# Mutating a minibinder against a DUF4269 protein

The surface this binder covers is built mostly from helices and loops. A patch of leucine and proline lies beside a loop rich in acidic residues, with strands bearing arginine and lysine to one side and the target's C-terminal tail to the other. The target is a DUF4269 domain-containing protein from Paenibacillaceae, and the sequence may represent just one domain.

Target sequence: MIDEWKNIEYLKSGTPTQMEVYQLLKKHKLLELLQDYSPILVGTVPIGVHIQSSDLDIICEVRNFEKFEKAVKAHFKHLADFSFIRRVVEGIERVKINFTIEGWPIEIFGQNKPTHEQNGFIHMIIEDRMLKLFGKQFKEQIIKLKREGLKTEPAFANLLQLEGDPYLTLLEMSNWTDEELKNNYRI

Starting binder, 64 residues: RRLLRELSLEEEIEAYQRQLAFLPEYLARHPDGESALSGGDSDGDWPRSYQDVLRRMIAELRAQ

Folding the sequences together gives this model.
Amino acid sequence: MIDEWKNIEYLKSGTPTQMEVYQLLKKHKLLELLQDYSPILVGTVPIGVHIQSSDLDIICEVRNFEKFEKAVKAHFKHLADFSFIRRVVEGIERVKINFTIEGWPIEIFGQNKPTHEQNGFIHMIIEDRMLKLFGKQFKEQIIKLKREGLKTEPAFANLLQLEGDPYLTLLEMSNWTDEELKNNYRI
Amino acid sequence: RRLLRELSLEEEIEAYQRQLAFLPEYLARHPDGESALSGGDSDGDWPRSYQDVLRRMIAELRAQ
Repeated sequence: MIDEWKNIEYLKSGTPTQMEVYQLLKKHKLLELLQDYSPILVGTVPIGVHIQSSDLDIICEVRNFEKFEKAVKAHFKHLADFSFIRRVVEGIERVKINFTIEGWPIEIFGQNKPTHEQNGFIHMIIEDRMLKLFGKQFKEQIIKLKREGLKTEPAFANLLQLEGDPYLTLLEMSNWTDEELKNNYRI
Repeated sequence: RRLLRELSLEEEIEAYQRQLAFLPEYLARHPDGESALSGGDSDGDWPRSYQDVLRRMIAELRAQ
């Protein structure tokens, strides 16, 4: 299933917003420019729970942060609202790049970890699995909660009535099979 | 086993309160709001923003 998400061709058969994002990413060659870093488009647009204020999220595997900084600045520094922030959190180095293209806020997140093992990918996959398993009414409730101001993972956590940290709980649930998910929740 | 359907007003408030209950301890461990689990899919000071949203949503539901 990782190969299904590594390219963006699936966006072409989706909603008008998903097609718009496909065309934007191809026009500006964003994933191609990041090809050395195993880029994956993640977040709400790929799984169809975006709202009007949603941005575009791309995750990257970054092993040499100085080299990545030079490459990213060479490609994107001229774009509107460009920023580059490098931090260490609990001993783990990470980088965030933000800019705007054609009204879309874009965020690139880099960490020294394969992109299919990064939390952003794992969260998207468990969320997509639940959207597919639990159907249209479940999806509509997620979108409603997001419009009321919740971020995506908190929206899932509240709708599922989960306890504790939404980001940790969804990571734990990603290890459940589809059968286990269906056995613990019903429509 | 939980029934997935539109939450009643009372159920929605209870869900928000359940989430509010964990956040003080989380913030004691992560005063800046960030942890290793806050990769690319959580924004900066997400715990405090989340508290504000939950409190507002509870207040709005109670005013109905």

The binder has an N-terminal tail and two helices joined by a long loop. Every structure and outcome here is an in silico prediction, with nothing measured. Each step mutates the parent, meaning the best design so far, and is judged against it.

## Step 1: S35M and W46M

With S35M in the long loop and W46M in helix 2, the modelled interaction gets much weaker. In the parent, the S35 backbone hydrogen-bonds to target R94, and W46 rests against target P166 and Y167. The variant cannot be placed reliably. Methionine may be a poor substitute for tryptophan's broad ring, but the two mutations cannot be separated. Both are dropped.

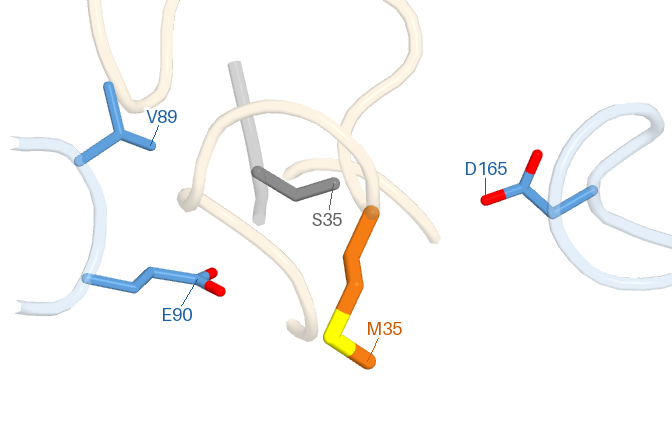
S35M near target V89, E90 and D165, with the variant overlaid on the parent's pose, the old side chain gray, the new one orange and target residues blue. Dashes in these pictures mark polar contacts in a single prediction; only those that persist from model to model count as bonds in the text.

## Step 2: L3F and R56Y

Combining L3F in the tail with R56Y in helix 2 greatly weakens the modelled interaction. L3 lies against target R186 in the parent, while R56 hydrogen-bonds to the backbone of target E148. Tyrosine lacks arginine's charge and flexible reach, and phenylalanine needs more room than leucine. With no trustworthy pose for the variant, either could be responsible. The parent stays.

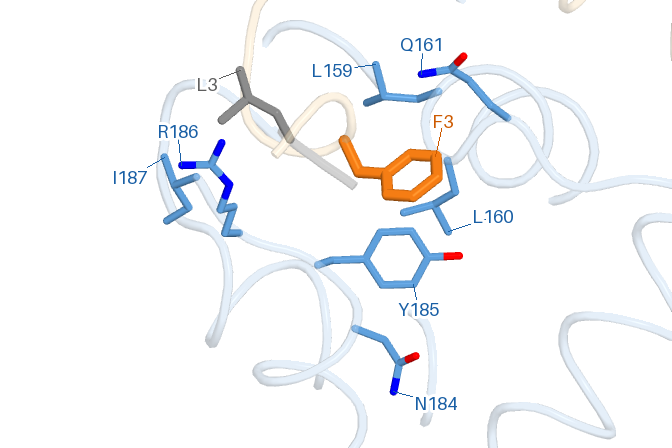
L3F overlaid on the parent's pose, near target L159 to Q161 and N184 to I187.

## Step 3: Y50R and V53L

Y50R and V53L, both in helix 2, leave the modelled interaction far weaker. Y50 covers target L150, P154 and P166 and hydrogen-bonds to N158, whereas arginine keeps only P154. L53 meets target G149 and L150 just as valine does. Binder W46 also loses target Y167, and binder R56 loses its hydrogen bond. Replacing a ring with a charge on this nonpolar patch is the likelier cause, though V53L may contribute. Neither is kept.

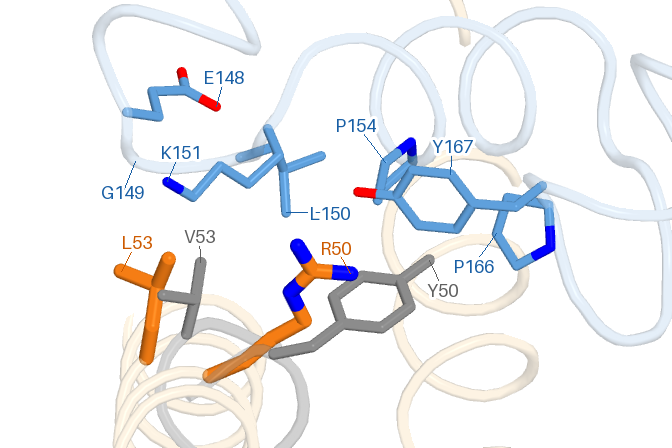
Y50R and V53L beside target E148 to K151, P154, P166 and Y167.

## Step 4: S35D

S35D leaves the modelled interaction essentially unchanged. The hydrogen bond to target R94 survives, as it uses the binder's backbone. Aspartate brings a negative charge close to target D165, with no evident penalty. The parent keeps serine.

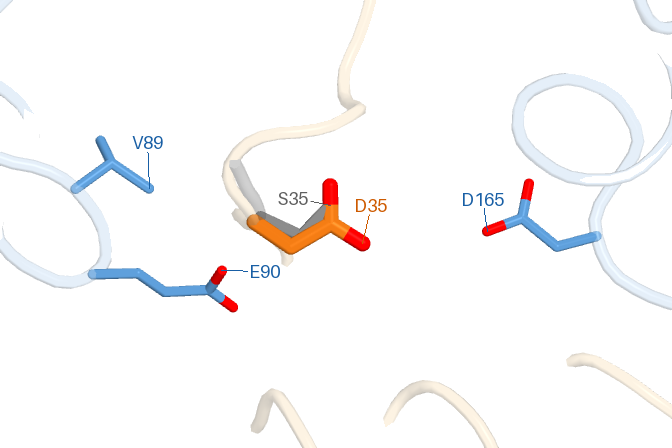
S35D near target V89, E90 and D165.

## Step 5: L7F and R56G

The modelled interaction becomes much weaker with L7F in the tail and R56G in helix 2. In the parent, L7 only grazes target N158, L159 and Q161. Glycine at 56 removes the side chain that reaches the target's E148 backbone, and it also tends to destabilize helices. The variant's placement is too uncertain to tell which mutation matters, and both are discarded.

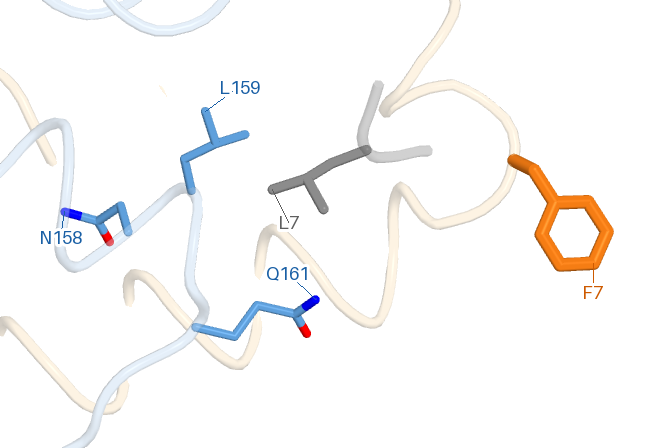
L7F overlaid on the parent's pose, beside target N158, L159 and Q161.

## Step 6: Y50V

Y50V alone makes the modelled interaction much weaker. Valine still touches target L150 but gives up P154, P166 and the hydrogen bond to N158. A new contact between binder L54 and target L150 does not compensate, and binder E60 now sits near the like charge of target E148. Together with step 3, this suggests that position 50 needs tyrosine's broad ring, its hydroxyl or both. Tyrosine stays.

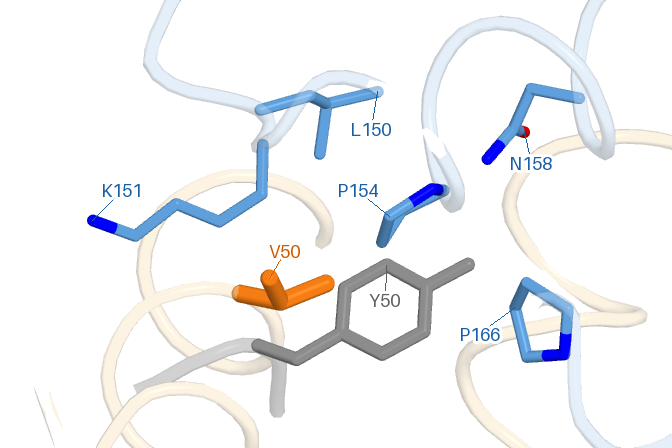
Y50V among target L150, K151, P154, N158 and P166.

## Step 7: F22N

Introducing F22N in helix 1 sharply weakens the modelled interaction. Phenylalanine lies across target G164, D165 and P166, while asparagine only brushes E163 and G164. Binder R18 also loses its contact with target E163, and the binder's tail rearranges. Glycine leaves the target's backbone exposed, and a flat ring probably covers this stretch better than a small polar group. The mutation is dropped.

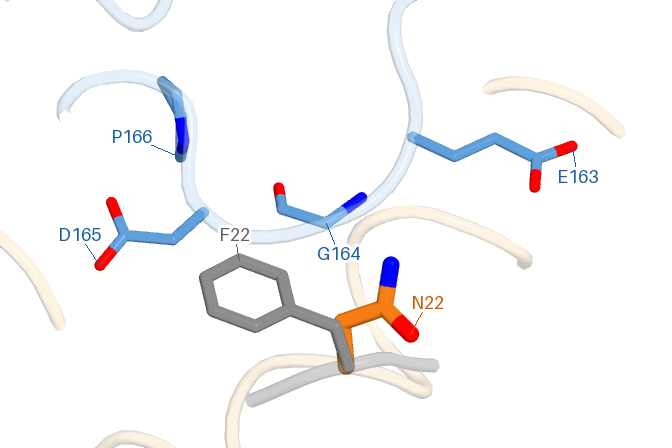
F22N beside target E163, G164, D165 and P166.

## Step 8: R18Q and S35T

R18Q in helix 1, paired with S35T, gives a much weaker modelled interaction. R18 rests against target E163, but glutamine makes only glancing contact with L162 and E163. T35 retains the backbone hydrogen bond to target R94. Losing a positive charge beside an acidic loop is a plausible cause, although threonine's branching could also disturb the binder's loop. The parent is retained.

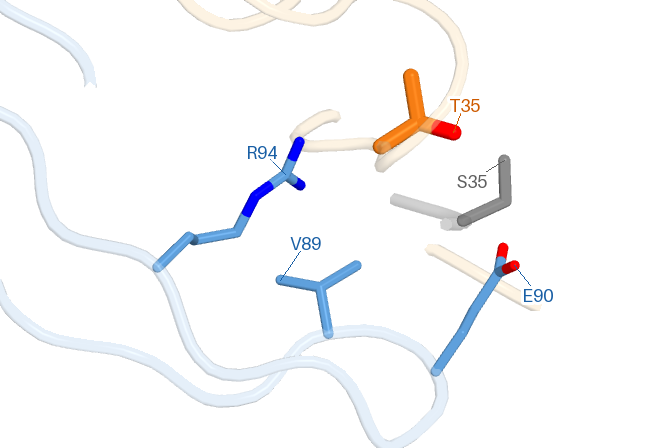
S35T near target V89, E90 and R94.

## Step 9: H30Y

With H30Y in the long loop, the modelled interaction holds about steady. Histidine's hydrogen bond to target E90 gives way to tyrosine lying against the same residue, and binder R2 gains a hydrogen bond to the backbone of target Q161. Either ring seems acceptable here, and H30 stays.

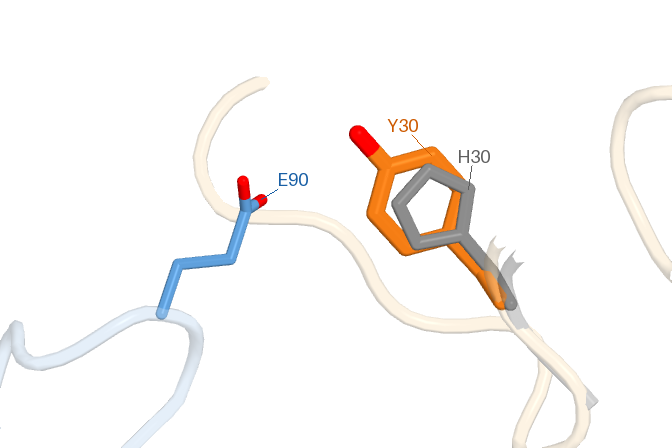
H30Y beside target E90.

## Step 10: E34M

E34M, also in the long loop, makes the modelled interaction weaker. Glutamate forms a salt bridge with target R87 and touches V89. Methionine touches both but cannot pair with the charge. That loss may outweigh the new hydrogen bonds from binder G39 and S42 to target R94, at least in this parent. The mutation is set aside.

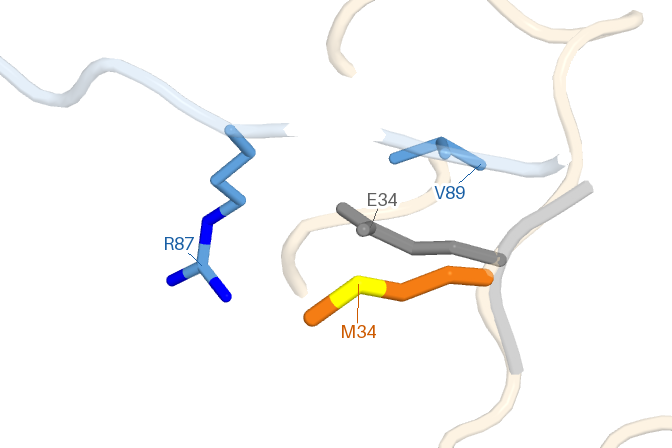
E34M beside target R87 and V89.

## Step 11: E6H and R56E

Under E6H in the tail and R56E in helix 2, the modelled interaction weakens greatly. The parent's E6 touches target Q141 and forms a salt bridge with K144, which histidine cannot match. Glutamate at 56 cannot donate a hydrogen bond to the target's E148 backbone and may be repelled by its side chain. No dependable pose emerges, and both are dropped. Replacing R56 has repeatedly accompanied a large loss, but always alongside another mutation.

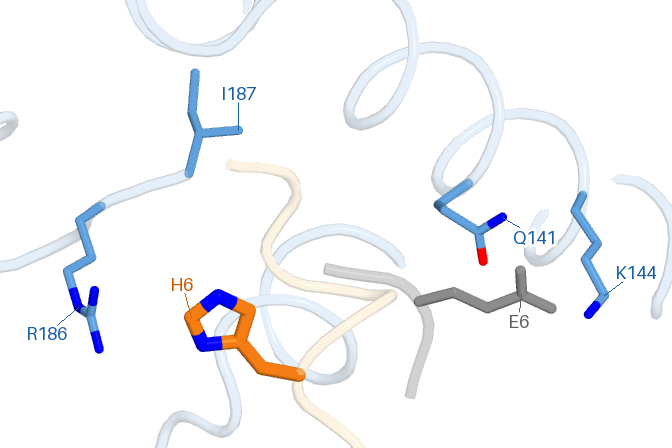
E6H overlaid on the parent's pose, near target Q141, K144, R186 and I187.

## Step 12: L4V

L4V in the tail makes little difference to the modelled interaction. Valine keeps leucine's contacts with target F134, F138 and Y185, while losing the contact and backbone hydrogen bond with R186. A smaller hydrophobic side chain appears sufficient for this aromatic patch. The parent keeps leucine.

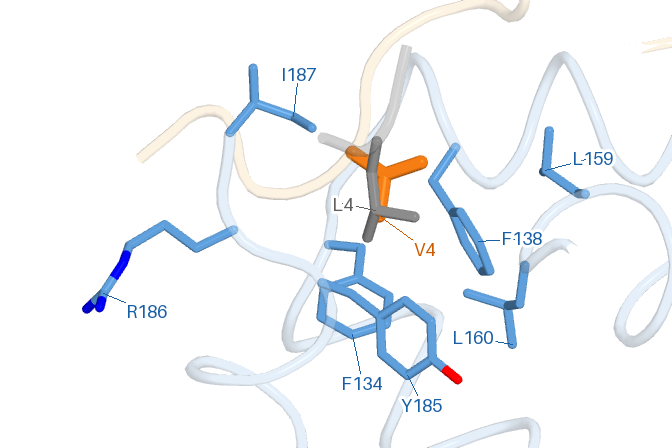
L4V among target F134, F138, L159, L160 and Y185 to I187.

## Step 13: A15Y

A15Y in helix 1 makes the modelled interaction stronger. Alanine touches only target N158. Tyrosine extends along Q161, L162 and E163 and hydrogen-bonds to the backbone of A157 and L162. Binder Q19 gains contact with target E163 as binder R18 loses it, so that R18 contact is not indispensable. The likely benefit is a ring that fills unused space while its hydroxyl satisfies exposed backbone groups. This variant becomes the parent.

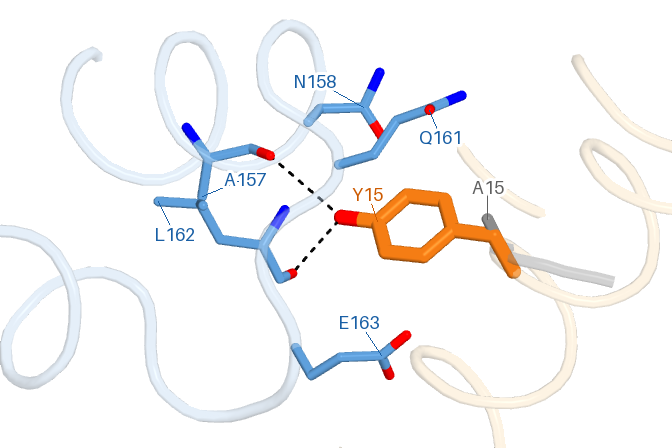
A15Y with target A157, N158 and Q161 to E163, the old binder overlaid on the new pose.

## Step 14: R2S

The modelled interaction is about the same after R2S in the tail. In the current parent, R2 lies against target Q161 and hydrogen-bonds to its backbone. Serine makes no consistent contact, and binder L4 loses target L159. These tail contacts apparently contribute little. The A15Y parent is retained.

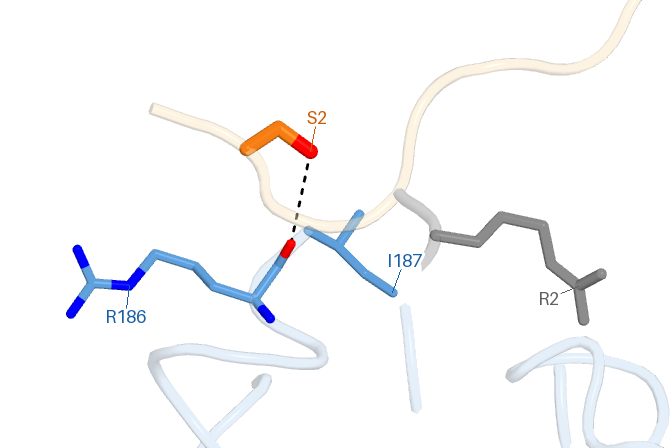
R2S near target R186 and I187, the old binder overlaid on the new pose.

## Step 15: E34A and S35W

E34A with S35W produces no appreciable change in the modelled interaction. Alanine gives up the salt bridges that E34 makes in this parent with target R87, R94 and K96. Tryptophan settles against target R87 and V89, keeping the backbone hydrogen bond to R94, and the pose shifts. The ring may offset the lost charge, which would explain the contrast with E34M, but the parent also differs. Neither mutation is carried forward.

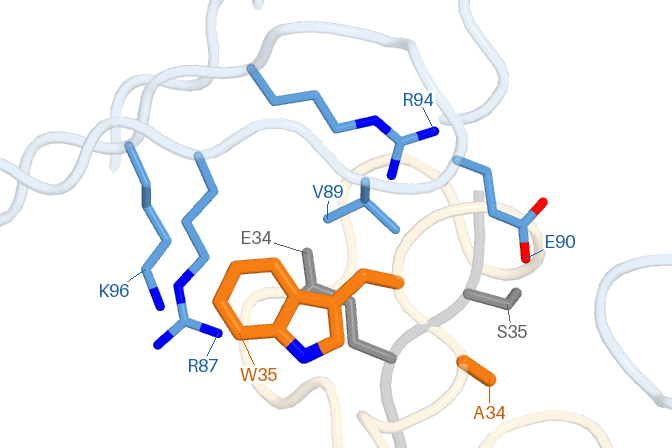
S35W and E34A with target R87, V89, E90, R94 and K96.

## Step 16: R2K and L37A

R2K in the tail and L37A in the long loop together strengthen the modelled interaction. K2 hydrogen-bonds to target Q161 through its own backbone, replacing arginine's side-chain contacts. A37 keeps leucine's backbone hydrogen bond to target N119 and its contact with L168, and adds Y167. A smaller side chain may let the loop sit closer. The tail also rearranges, bringing binder L3 onto target F138, so neither mutation can take sole credit. Both are kept.

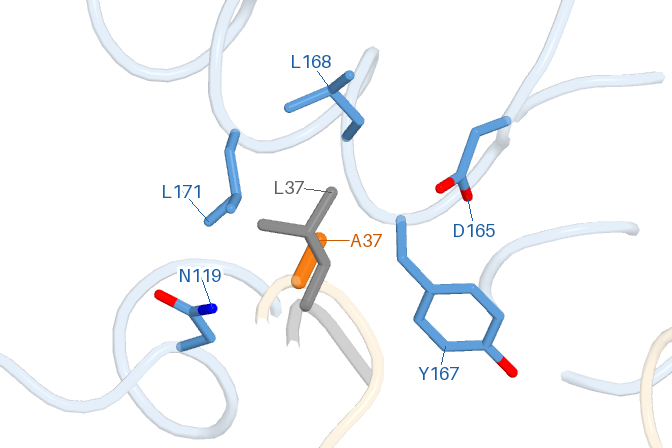
L37A among target N119, D165, Y167, L168 and L171.

## The resulting design

The best design carries R2K, A15Y and L37A. Its modelled interaction is much stronger than that of the starting binder, and its interface is predicted with confidence.

Final binder: RKLLRELSLEEEIEYYQRQLAFLPEYLARHPDGESAASGGDSDGDWPRSYQDVLRRMIAELRAQ

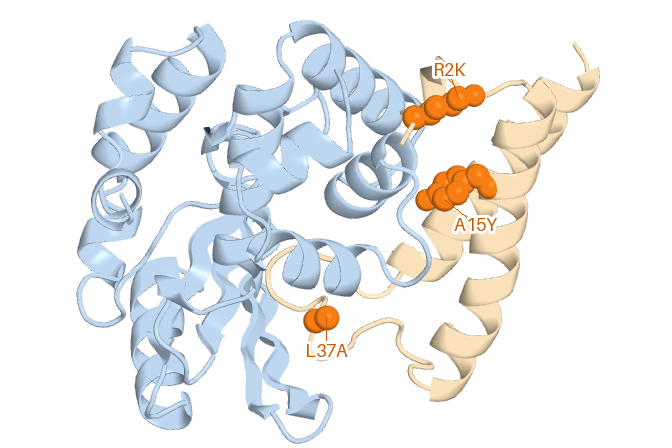
The final complex, with the target pale blue, the binder pale orange and side chains that differ from the start shown as orange spheres.

## What this target wants from a binder

The predictions favor aromatic side chains over the target's stretch from L150 to P166. Single mutations support binder Y15 against the backbone of target A157 and L162, F22 over target G164 and D165, and Y50 over target L150 and P154 with a hydrogen bond to N158. Small residues at 15 and 50, or a small polar one at 22, fare worse.

The case for binder W46 against target P166 and Y167, R18 beside target E163 and R56 at the target's E148 backbone rests on paired mutations, so retaining them is a reasonable precaution.

The binder's long loop holds target R94 and N119 largely through backbone hydrogen bonds. The predictions accept alanine at 37, in company with K2, and prefer glutamate to methionine at 34, facing the basic strands. Binder positions 2, 4 and 30 tolerate the single substitutions tried. Above all, the predictions argue against trading the aromatic rings at 22 and 50 for side chains that leave the target's surface uncovered.